# Fitting an antibody Fv to a mixed surface on VP5

How does an antibody cover an oily patch while satisfying the charged groups beside it? That was the problem posed by this site on VP5, from an unclassified member of the Microviridae, where methionine, leucine and tryptophan side chains lay close to an arginine and several carboxylates.

Target sequence: MTLEIYAIKDELAGTFGNLMIMNPKVVQRTFKWLTAETEKADCDDKRIYKMGIYDNETGQIQSQTPELVYNMEQEKKAMEEK

Starting Fv: VH: DVQLQESGPSLVKPSQTLSLTCSVTGDSITSQGWSWIRKFPGNRLEYMGYVDYDGSTYYNPSLKSRISITRDTSKNQYYLDLNSVTTEDTATYYCANIHGRYWGQGTLVTVSA VL: DIVLTQSPATLSVTPGNSVSLSCRASQSVEHALHWYQQKSHESPRLLIKFAFFPESGIPSRFSGSGSGTDFTLSINSVETEDFGMYFCQQRFKLPWTFGGGTKLEIK

Computed backbone of the complex, before any changes:
Amino acid sequence: MTLEIYAIKDELAGTFGNLMIMNPKVVQRTFKWLTAETEKADCDDKRIYKMGIYDNETGQIQSQTPELVYNMEQEKKAMEEK
Amino acid sequence: DVQLQESGPSLVKPSQTLSLTCSVTGDSITSQGWSWIRKFPGNRLEYMGYVDYDGSTYYNPSLKSRISITRDTSKNQYYLDLNSVTTEDTATYYCANIHGRYWGQGTLVTVSA
Amino acid sequence: DIVLTQSPATLSVTPGNSVSLSCRASQSVEHALHWYQQKSHESPRLLIKFAFFPESGIPSRFSGSGSGTDFTLSINSVETEDFGMYFCQQRFKLPWTFGGGTKLEIK
């Protein structure tokens, strides 16, 4: 199965956190739930990037230029303004 | 910054109502949801229920409508009432915010004749 | 109710070694699985939320993985302060349920 590799970037620090190998079919819903359950201060300056793919049957990892897929700061702000 | 503290009796007789208070400091009780969780002897944890930011509640069906969770926004407190207790309700009771970041220190409640 | 089964029940380790703790769900919880630590005489401490995401202030030696029904908490280079109980919790479907715990103890 092809999994996807993600990391949260702290844009203020300019650094990526740990790599997270996740099932792409439900990942967007997971990011929404995560953001809802994370305090605003911990969402500030945080964005989630796709870093590559991982095939867990062949063991192949394919990296990519980091691609923004979810903005935790922006989404948290929108949730609290509802 | 956010702190929670349970208070209430440590001993309750069977058939009585167990009533606990959670005092919240460092945040308004209306800014988020708040939970009650208990830990039985033998390390079994049970999620009892919550009151959310808007006052809506959830109760674990295992408590068979014996449970009530309420809040007093003017005192920044929320409450657990568990009716008709038995010795099987003996546990350490915790208050926590709904997301599990902040917990009180827990209070042991023993139900005994 | 979704049943979470943690294994092993007890894990003995020498400080400095790495360990993995398992949590298996009776049905898919997607990524809605959280890990807590509880040391003696303390309240539970949230470590990892949504299978992968460390709570603020959690040391980097703690990491989580898995999705669906099979989840792992890894502790790289266990420290003496890490001994205690570890619980998983699912938040996919109410009632939210906990696993039975794994005791991490000094070998």
């Amino acid at each position: 199965m092809t999994l996807e590799i993600y990391a949260i970037k702290d844009e203020l620090a300019g650094t990526f956190g740990n790599l997270m190998i996740m099932n792409p079919k439900v990942v967007q819903r997971t990011f929404k739930w995560l953001t809802a359950e994370t305090e605003k201060a911990d969402c500030d300056d945080k964005r989630i990037y796709k870093m590559g793919i991982y095939d867990n049957e062949t063991g192949q990892i394919q990296s990519q230029t980091p691609e923004l897929v979810y903005n935790m700061e922006q989404e948290k702000k929108a949730m609290e303004e509802k | 910054d956010v702190q929670l503290q349970e208070s209430g009796p440590s001993l309750v007789k069977p058939s009585q109502t167990l009533s606990l208070t959670c005092s919240v400091t460092g945040d308004s009780i209306t800014s988020q949801g708040w939970s009650w969780i208990r830990k039985f002897p033998g390390n079994r944890l049970e999620y009892m229920g919550y009151v959310d930011y808007d006052g809506s509640t959830y109760y674990n069906p295992s408590l068979k409508s014996r449970i009530s969770i309420t809040r007093d926004t003017s005192k920044n407190q929320y409450y657990l009432d568990l009716n008709s207790v038995t010795t099987e309700d003996t546990a350490t009771y915790y208050c926590a915010n709904i997301h599990g970041r902040y917990w009180g220190q827990g209070t042991l409640v023993t139900v005994s004749a | 109710d979704i049943v979470l089964t943690q294994s092993p029940a007890t894990l003995s380790v020498t400080p400095g070694n790495s360990v993995s703790l398992s949590c298996r769900a009776s049905q898919s919880v997607e990524h809605a699985l959280h890990w807590y630590q509880q040391k003696s005489h303390e309240s539970p401490r949230l470590l990892i939320k949504f299978a992968f995401f460390p709570e603020s202030g959690i040391p980097s030696r703690f990491s989580g993985s898995g999705s669906g029904t099979d989840f792992t908490l890894s502790i790289n280079s266990v420290e003496t302060e890490d001994f205690g109980m570890y619980f998983c919790q699912q938040r996919f479907k109410l009632p939210w349920t906990f696993g039975g715990g794994t005791k991490l103890e000094i070998k």

All structures and binding outcomes here came from computation, with nothing measured. Binder residues are marked VH or VL, and unmarked residues belong to the target. Numbering is sequential along each chain, without an antibody scheme. Each mutant was compared with the parent, meaning the best design up to that point.

## 1. VL F52Q

Following VL F52Q, the Fv was predicted to bind far more weakly. VL Phe52, in CDR-L2, had rested against Met20 and Met22 on a target strand. The mutant could not be placed reliably, but a polar amide was plausibly a poor substitute for a ring beside two methionines.

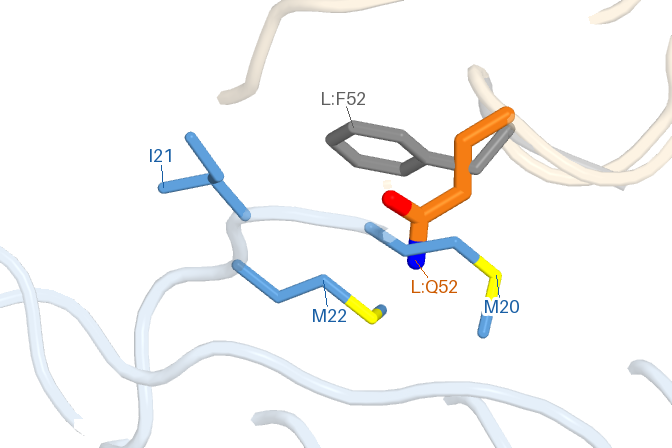
VL F52Q laid onto the parent's pose near Met20, Ile21 and Met22, with the old side chain gray, the new one orange and target residues blue. Here and below, any dashes link polar atoms that lie close in one sampled model; the text follows the consensus of the predictions, so the two can differ.

## 2. VL H31Y

With VL H31Y, modelled recognition of the target improved. In CDR-L1, VL His31 had touched Met22, Asn23 and Thr30, hydrogen bonding to the last. Tyrosine kept contact with Met22 and Thr30, reached Val26 and bonded to the Asn23 backbone instead. Its longer reach may have suited a spot offering both nonpolar surface and exposed backbone.

Elsewhere, VH Asn97 replaced VH Tyr102 as a hydrogen-bond partner of Glu39, VH His99 bonded to the Ala36 backbone, and VL Lys49 lost its bond to Thr38. This mutant became the parent.

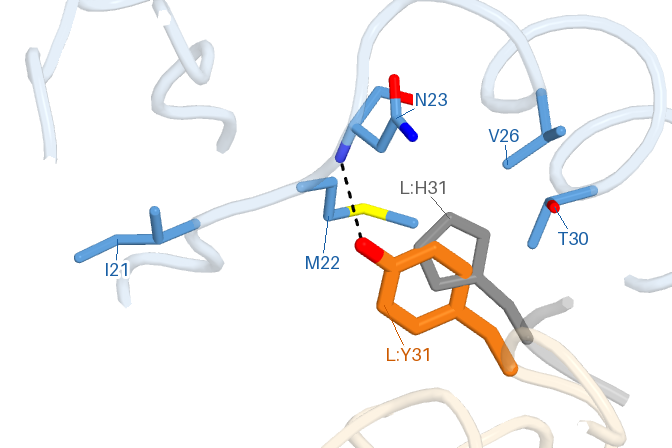
VL H31Y with Met22, Asn23, Val26 and Thr30.

## 3. VL K49Y

For VL K49Y, computed binding was higher. This framework lysine had lain against Leu34 and Thr38, whereas tyrosine met Glu37 and Thr38. A rigid ring perhaps covered the end of the helix better than a flexible, charged chain.

VH Arg101 also gained a salt bridge to Glu39 and a hydrogen bond to the Glu37 backbone, while VH Asn97 lost its bond to Glu39. VL Tyr31 shifted from Met22 to Met20, and VL Glu30 left Val26. The replacement was carried forward alongside VL H31Y.

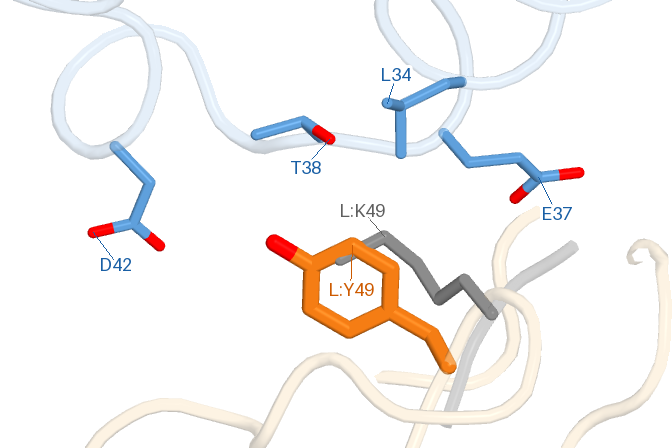
VL K49Y with Leu34, Glu37, Thr38 and Asp42.

## 4. VL E30D

As I read the prediction, VL E30D was a large loss for binding. VL Glu30, in CDR-L1, had formed a salt bridge with Arg29, and aspartate kept it. VL Tyr31 even regained Met22, and VL Phe92 reached Arg29. The shorter side chain may have strained the pairing, but the contacts did not explain the drop.

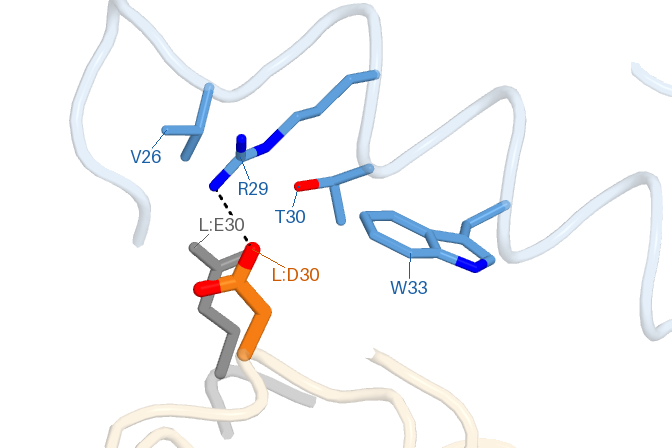
VL E30D with Val26, Arg29, Thr30 and Trp33.

## 5. VH H99Y

VH H99Y probably left the Fv binding much less tightly, going by the model. VH His99, in CDR-H3, had both touched and hydrogen bonded to Glu37. Tyrosine lay against Ala36 and Glu37 without that bond. New contacts from VL Glu30 to Val26 and VL Phe50 to Glu37 did not compensate, suggesting that the glutamate needed a well-placed polar partner.

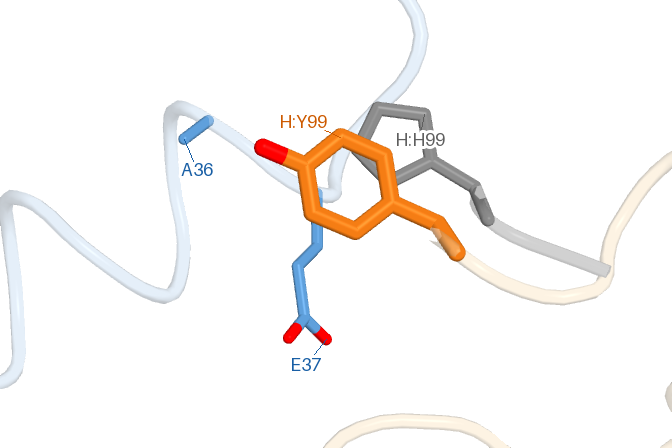
VH H99Y with Ala36 and Glu37.

## 6. VL F50I

After VL F50I, the Fv was expected to bind far more weakly. The CDR-L2 ring had covered Thr30, Trp33 and Leu34 on the helix. Isoleucine kept the latter two but traded Thr30 for Glu37.

Its neighbours moved too: VL Tyr31 left Met20 for Met22 and the Asn23 backbone, VL Phe52 lost Asn18, and VL Glu30 regained Val26. A smaller, branched side chain apparently could not seat the helix as the flat ring had.

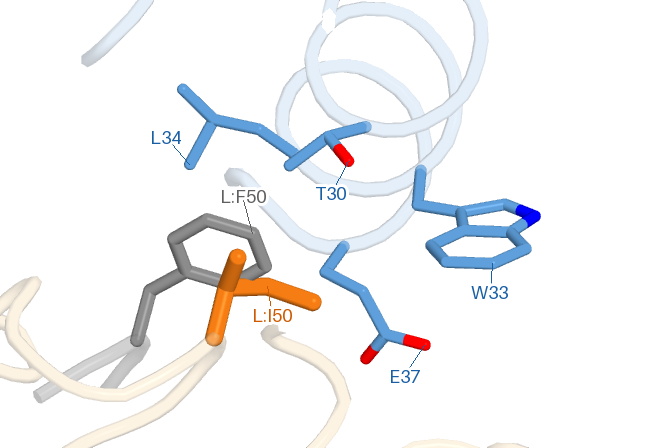
VL F50I with Thr30, Trp33, Leu34 and Glu37.

## 7. VL E30V

Once VL E30V was made, predicted recognition deteriorated sharply. Valine had no charge with which to reproduce the glutamate's salt bridge to Arg29. That was a likely cost, although no dependable pose emerged, and the aspartate mutant had already suggested that charge alone was insufficient.

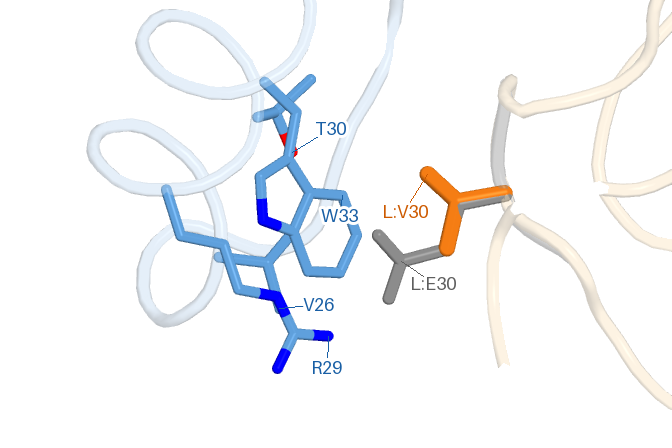
VL E30V laid onto the parent's pose near Val26, Arg29, Thr30 and Trp33.

## 8. VL Y31F

For VL Y31F, modelled binding was far lower. In the parent, VL Tyr31 leaned on Met20 and hydrogen bonded to the Ile21 backbone. Phenylalanine lacked only the hydroxyl, which pointed to that bond as an important anchor, though the mutant's own placement was uncertain.

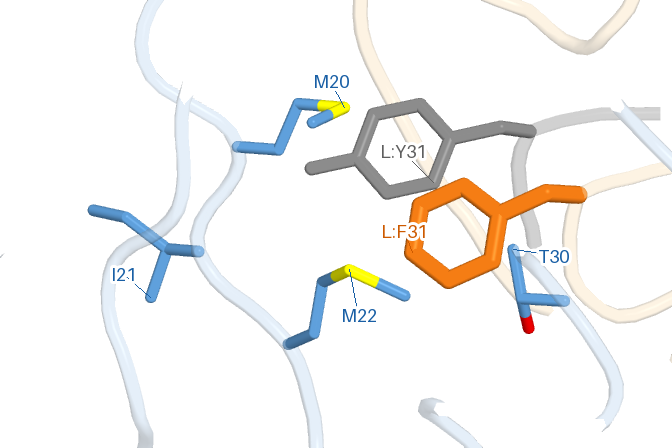
VL Y31F with Met20, Ile21, Met22 and Thr30.

## 9. VL F50L

To my eye, VL F50L was a major loss for predicted binding. The ring that had spanned Thr30, Trp33 and Leu34 gave way to another aliphatic side chain, and no trustworthy arrangement was found. Together with isoleucine, this implied that hydrophobicity was not enough, and that aromatic size or shape mattered.

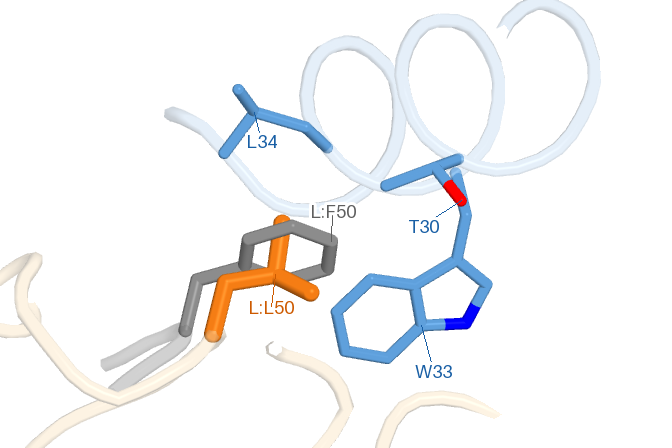
VL F50L with Thr30, Trp33 and Leu34.

## 10. VL F52Y

By the prediction, VL F52Y probably left the Fv bound far less tightly. VL Phe52 had sat against Asn18 and Met20, while the tyrosine's contacts could not be established. The added hydroxyl may have crowded the strand or been shielded from water without finding a partner.

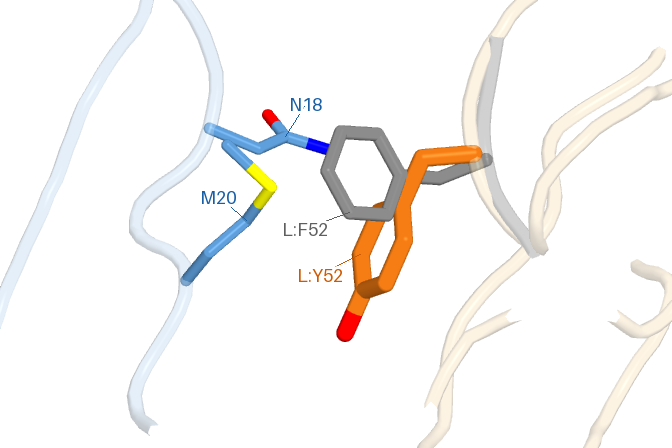
VL F52Y laid onto the parent's pose near Asn18 and Met20.

## 11. VL F53W

Following VL F53W, the modelled Fv bound much more weakly. VL Phe53, in CDR-L2, had bridged Ile8 on a strand and Leu34 on the helix. Tryptophan retained both and reached Lys46 and Met72. Meanwhile, Trp33 lost VL Phe92 and met VL Ala32, and VL His34 hydrogen bonded to Glu37. The larger ring may have displaced the interface, but the contacts gave no clear cause.

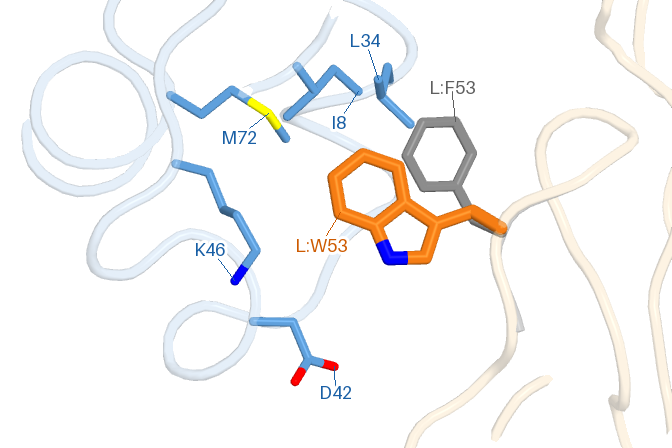
VL F53W with Ile8, Leu34, Lys46 and Met72.

## 12. VL F52Q

When VL F52Q was made in the parent carrying both new tyrosines, computed recognition deteriorated severely. Where phenylalanine had pressed against Asn18 and Met20, glutamine only grazed Asn18, Leu19 and Met20. This supported the idea that the strand favored close contact with a nonpolar ring.

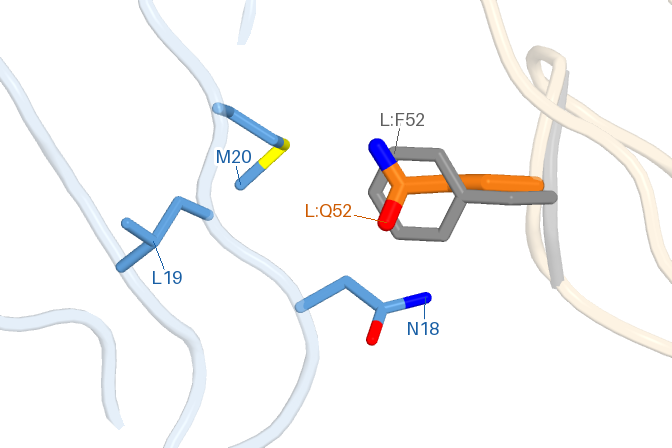
VL F52Q with Asn18, Leu19 and Met20.

## 13. VL Y31G

For VL Y31G, expected binding was much lower. Glycine removed both the ring beside Met20 and the hydroxyl bonded to the Ile21 backbone, and it may also have loosened CDR-L1. The complex was too uncertain to separate those effects.

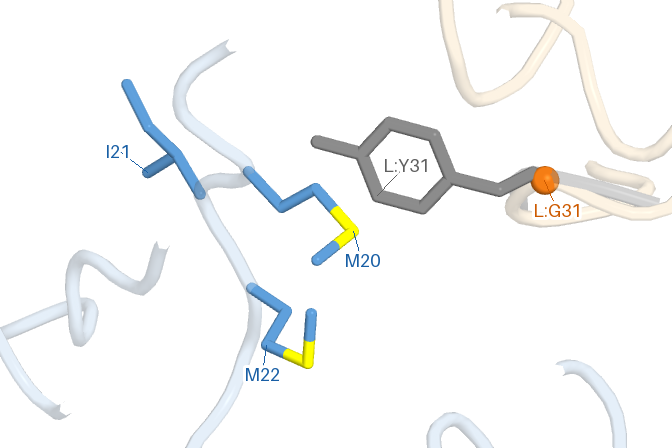
VL Y31G laid onto the parent's pose near Met20, Ile21 and Met22.

## 14. VL F92W

The way I saw it, VL F92W was a loss for modelled binding. VL Phe92, in CDR-L3, had rested on Trp33. Tryptophan instead met Val26, Arg29 and Thr30, with its backbone hydrogen bonding to Arg29. VL Ala32 picked up Trp33, and VL Glu30 touched Val26 but lost its salt bridge to Arg29. Giving up that bridge and the aromatic pairing plausibly outweighed the gains.

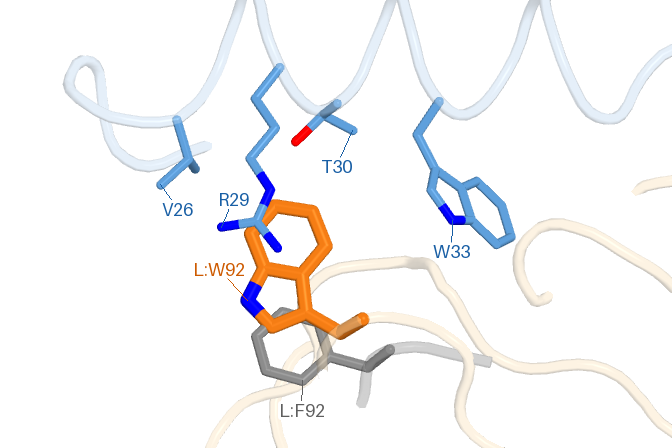
VL F92W with Val26, Arg29, Thr30 and Trp33.

## 15. VL Y31D

VL Y31D probably left binding far weaker, according to the prediction. Aspartate was likely too short to cover Met20 as tyrosine had, and its carboxylate could not donate a hydrogen bond to the Ile21 backbone. Its own contacts remained unresolved.

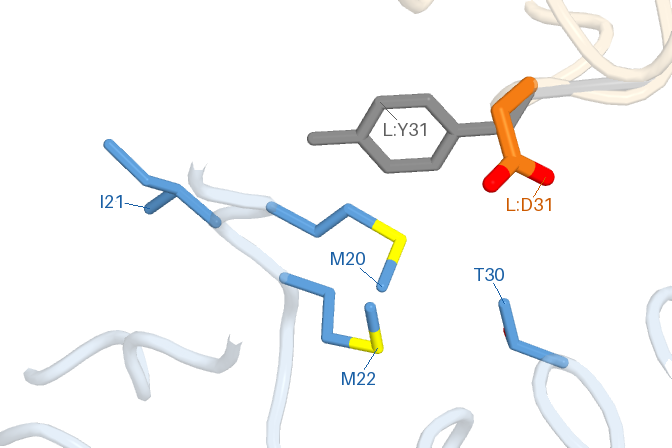
VL Y31D laid onto the parent's pose near Met20, Ile21, Met22 and Thr30.

## The resulting design and what VP5 favored

The best design was mutant 3, carrying VL H31Y and VL K49Y. It was predicted to bind far better than the starting Fv, with moderate confidence in its interface.

Final Fv: VH: DVQLQESGPSLVKPSQTLSLTCSVTGDSITSQGWSWIRKFPGNRLEYMGYVDYDGSTYYNPSLKSRISITRDTSKNQYYLDLNSVTTEDTATYYCANIHGRYWGQGTLVTVSA VL: DIVLTQSPATLSVTPGNSVSLSCRASQSVEYALHWYQQKSHESPRLLIYFAFFPESGIPSRFSGSGSGTDFTLSINSVETEDFGMYFCQQRFKLPWTFGGGTKLEIK

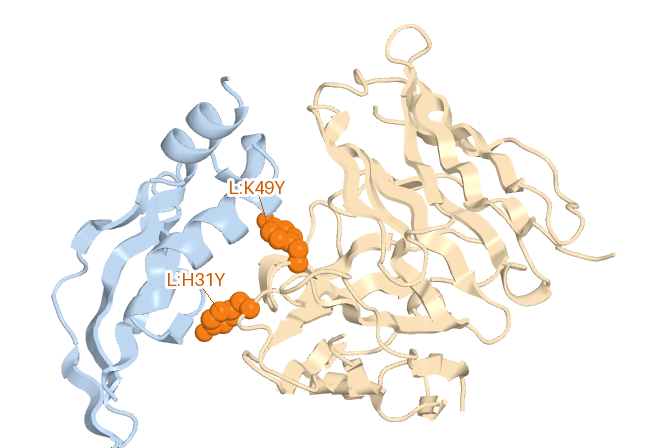
The whole final complex, with VP5 pale blue, the Fv pale orange, and VL Tyr31 and VL Tyr49 as orange spheres.

The predictions favored a closely fitted aromatic core. Tyrosine suited VL 31, where it could reach the strand backbone, and VL 49, beside Glu37 and Thr38. Phenylalanine was preferred at VL 50 against the helix, VL 52 against Asn18 and Met20, VL 53 between Ile8 and Leu34, and VL 92 against Trp33.

Around that core, the favored model paired VL Glu30 with Arg29 and VH His99 with Glu37. Salt bridges from VL Arg91 to Glu37 and VH Arg101 to Glu39 completed the rim, although neither arginine was varied.

The predictions argued against aliphatic residues at VL 50, polar groups at VL 52, tryptophan at VL 53 or VL 92, and tyrosine at VH 99. They also disfavored shortening or neutralizing VL Glu30 and removing the hydroxyl of VL Tyr31. Even conservative replacements were often costly, and extra contacts alone were a poor guide to predicted binding.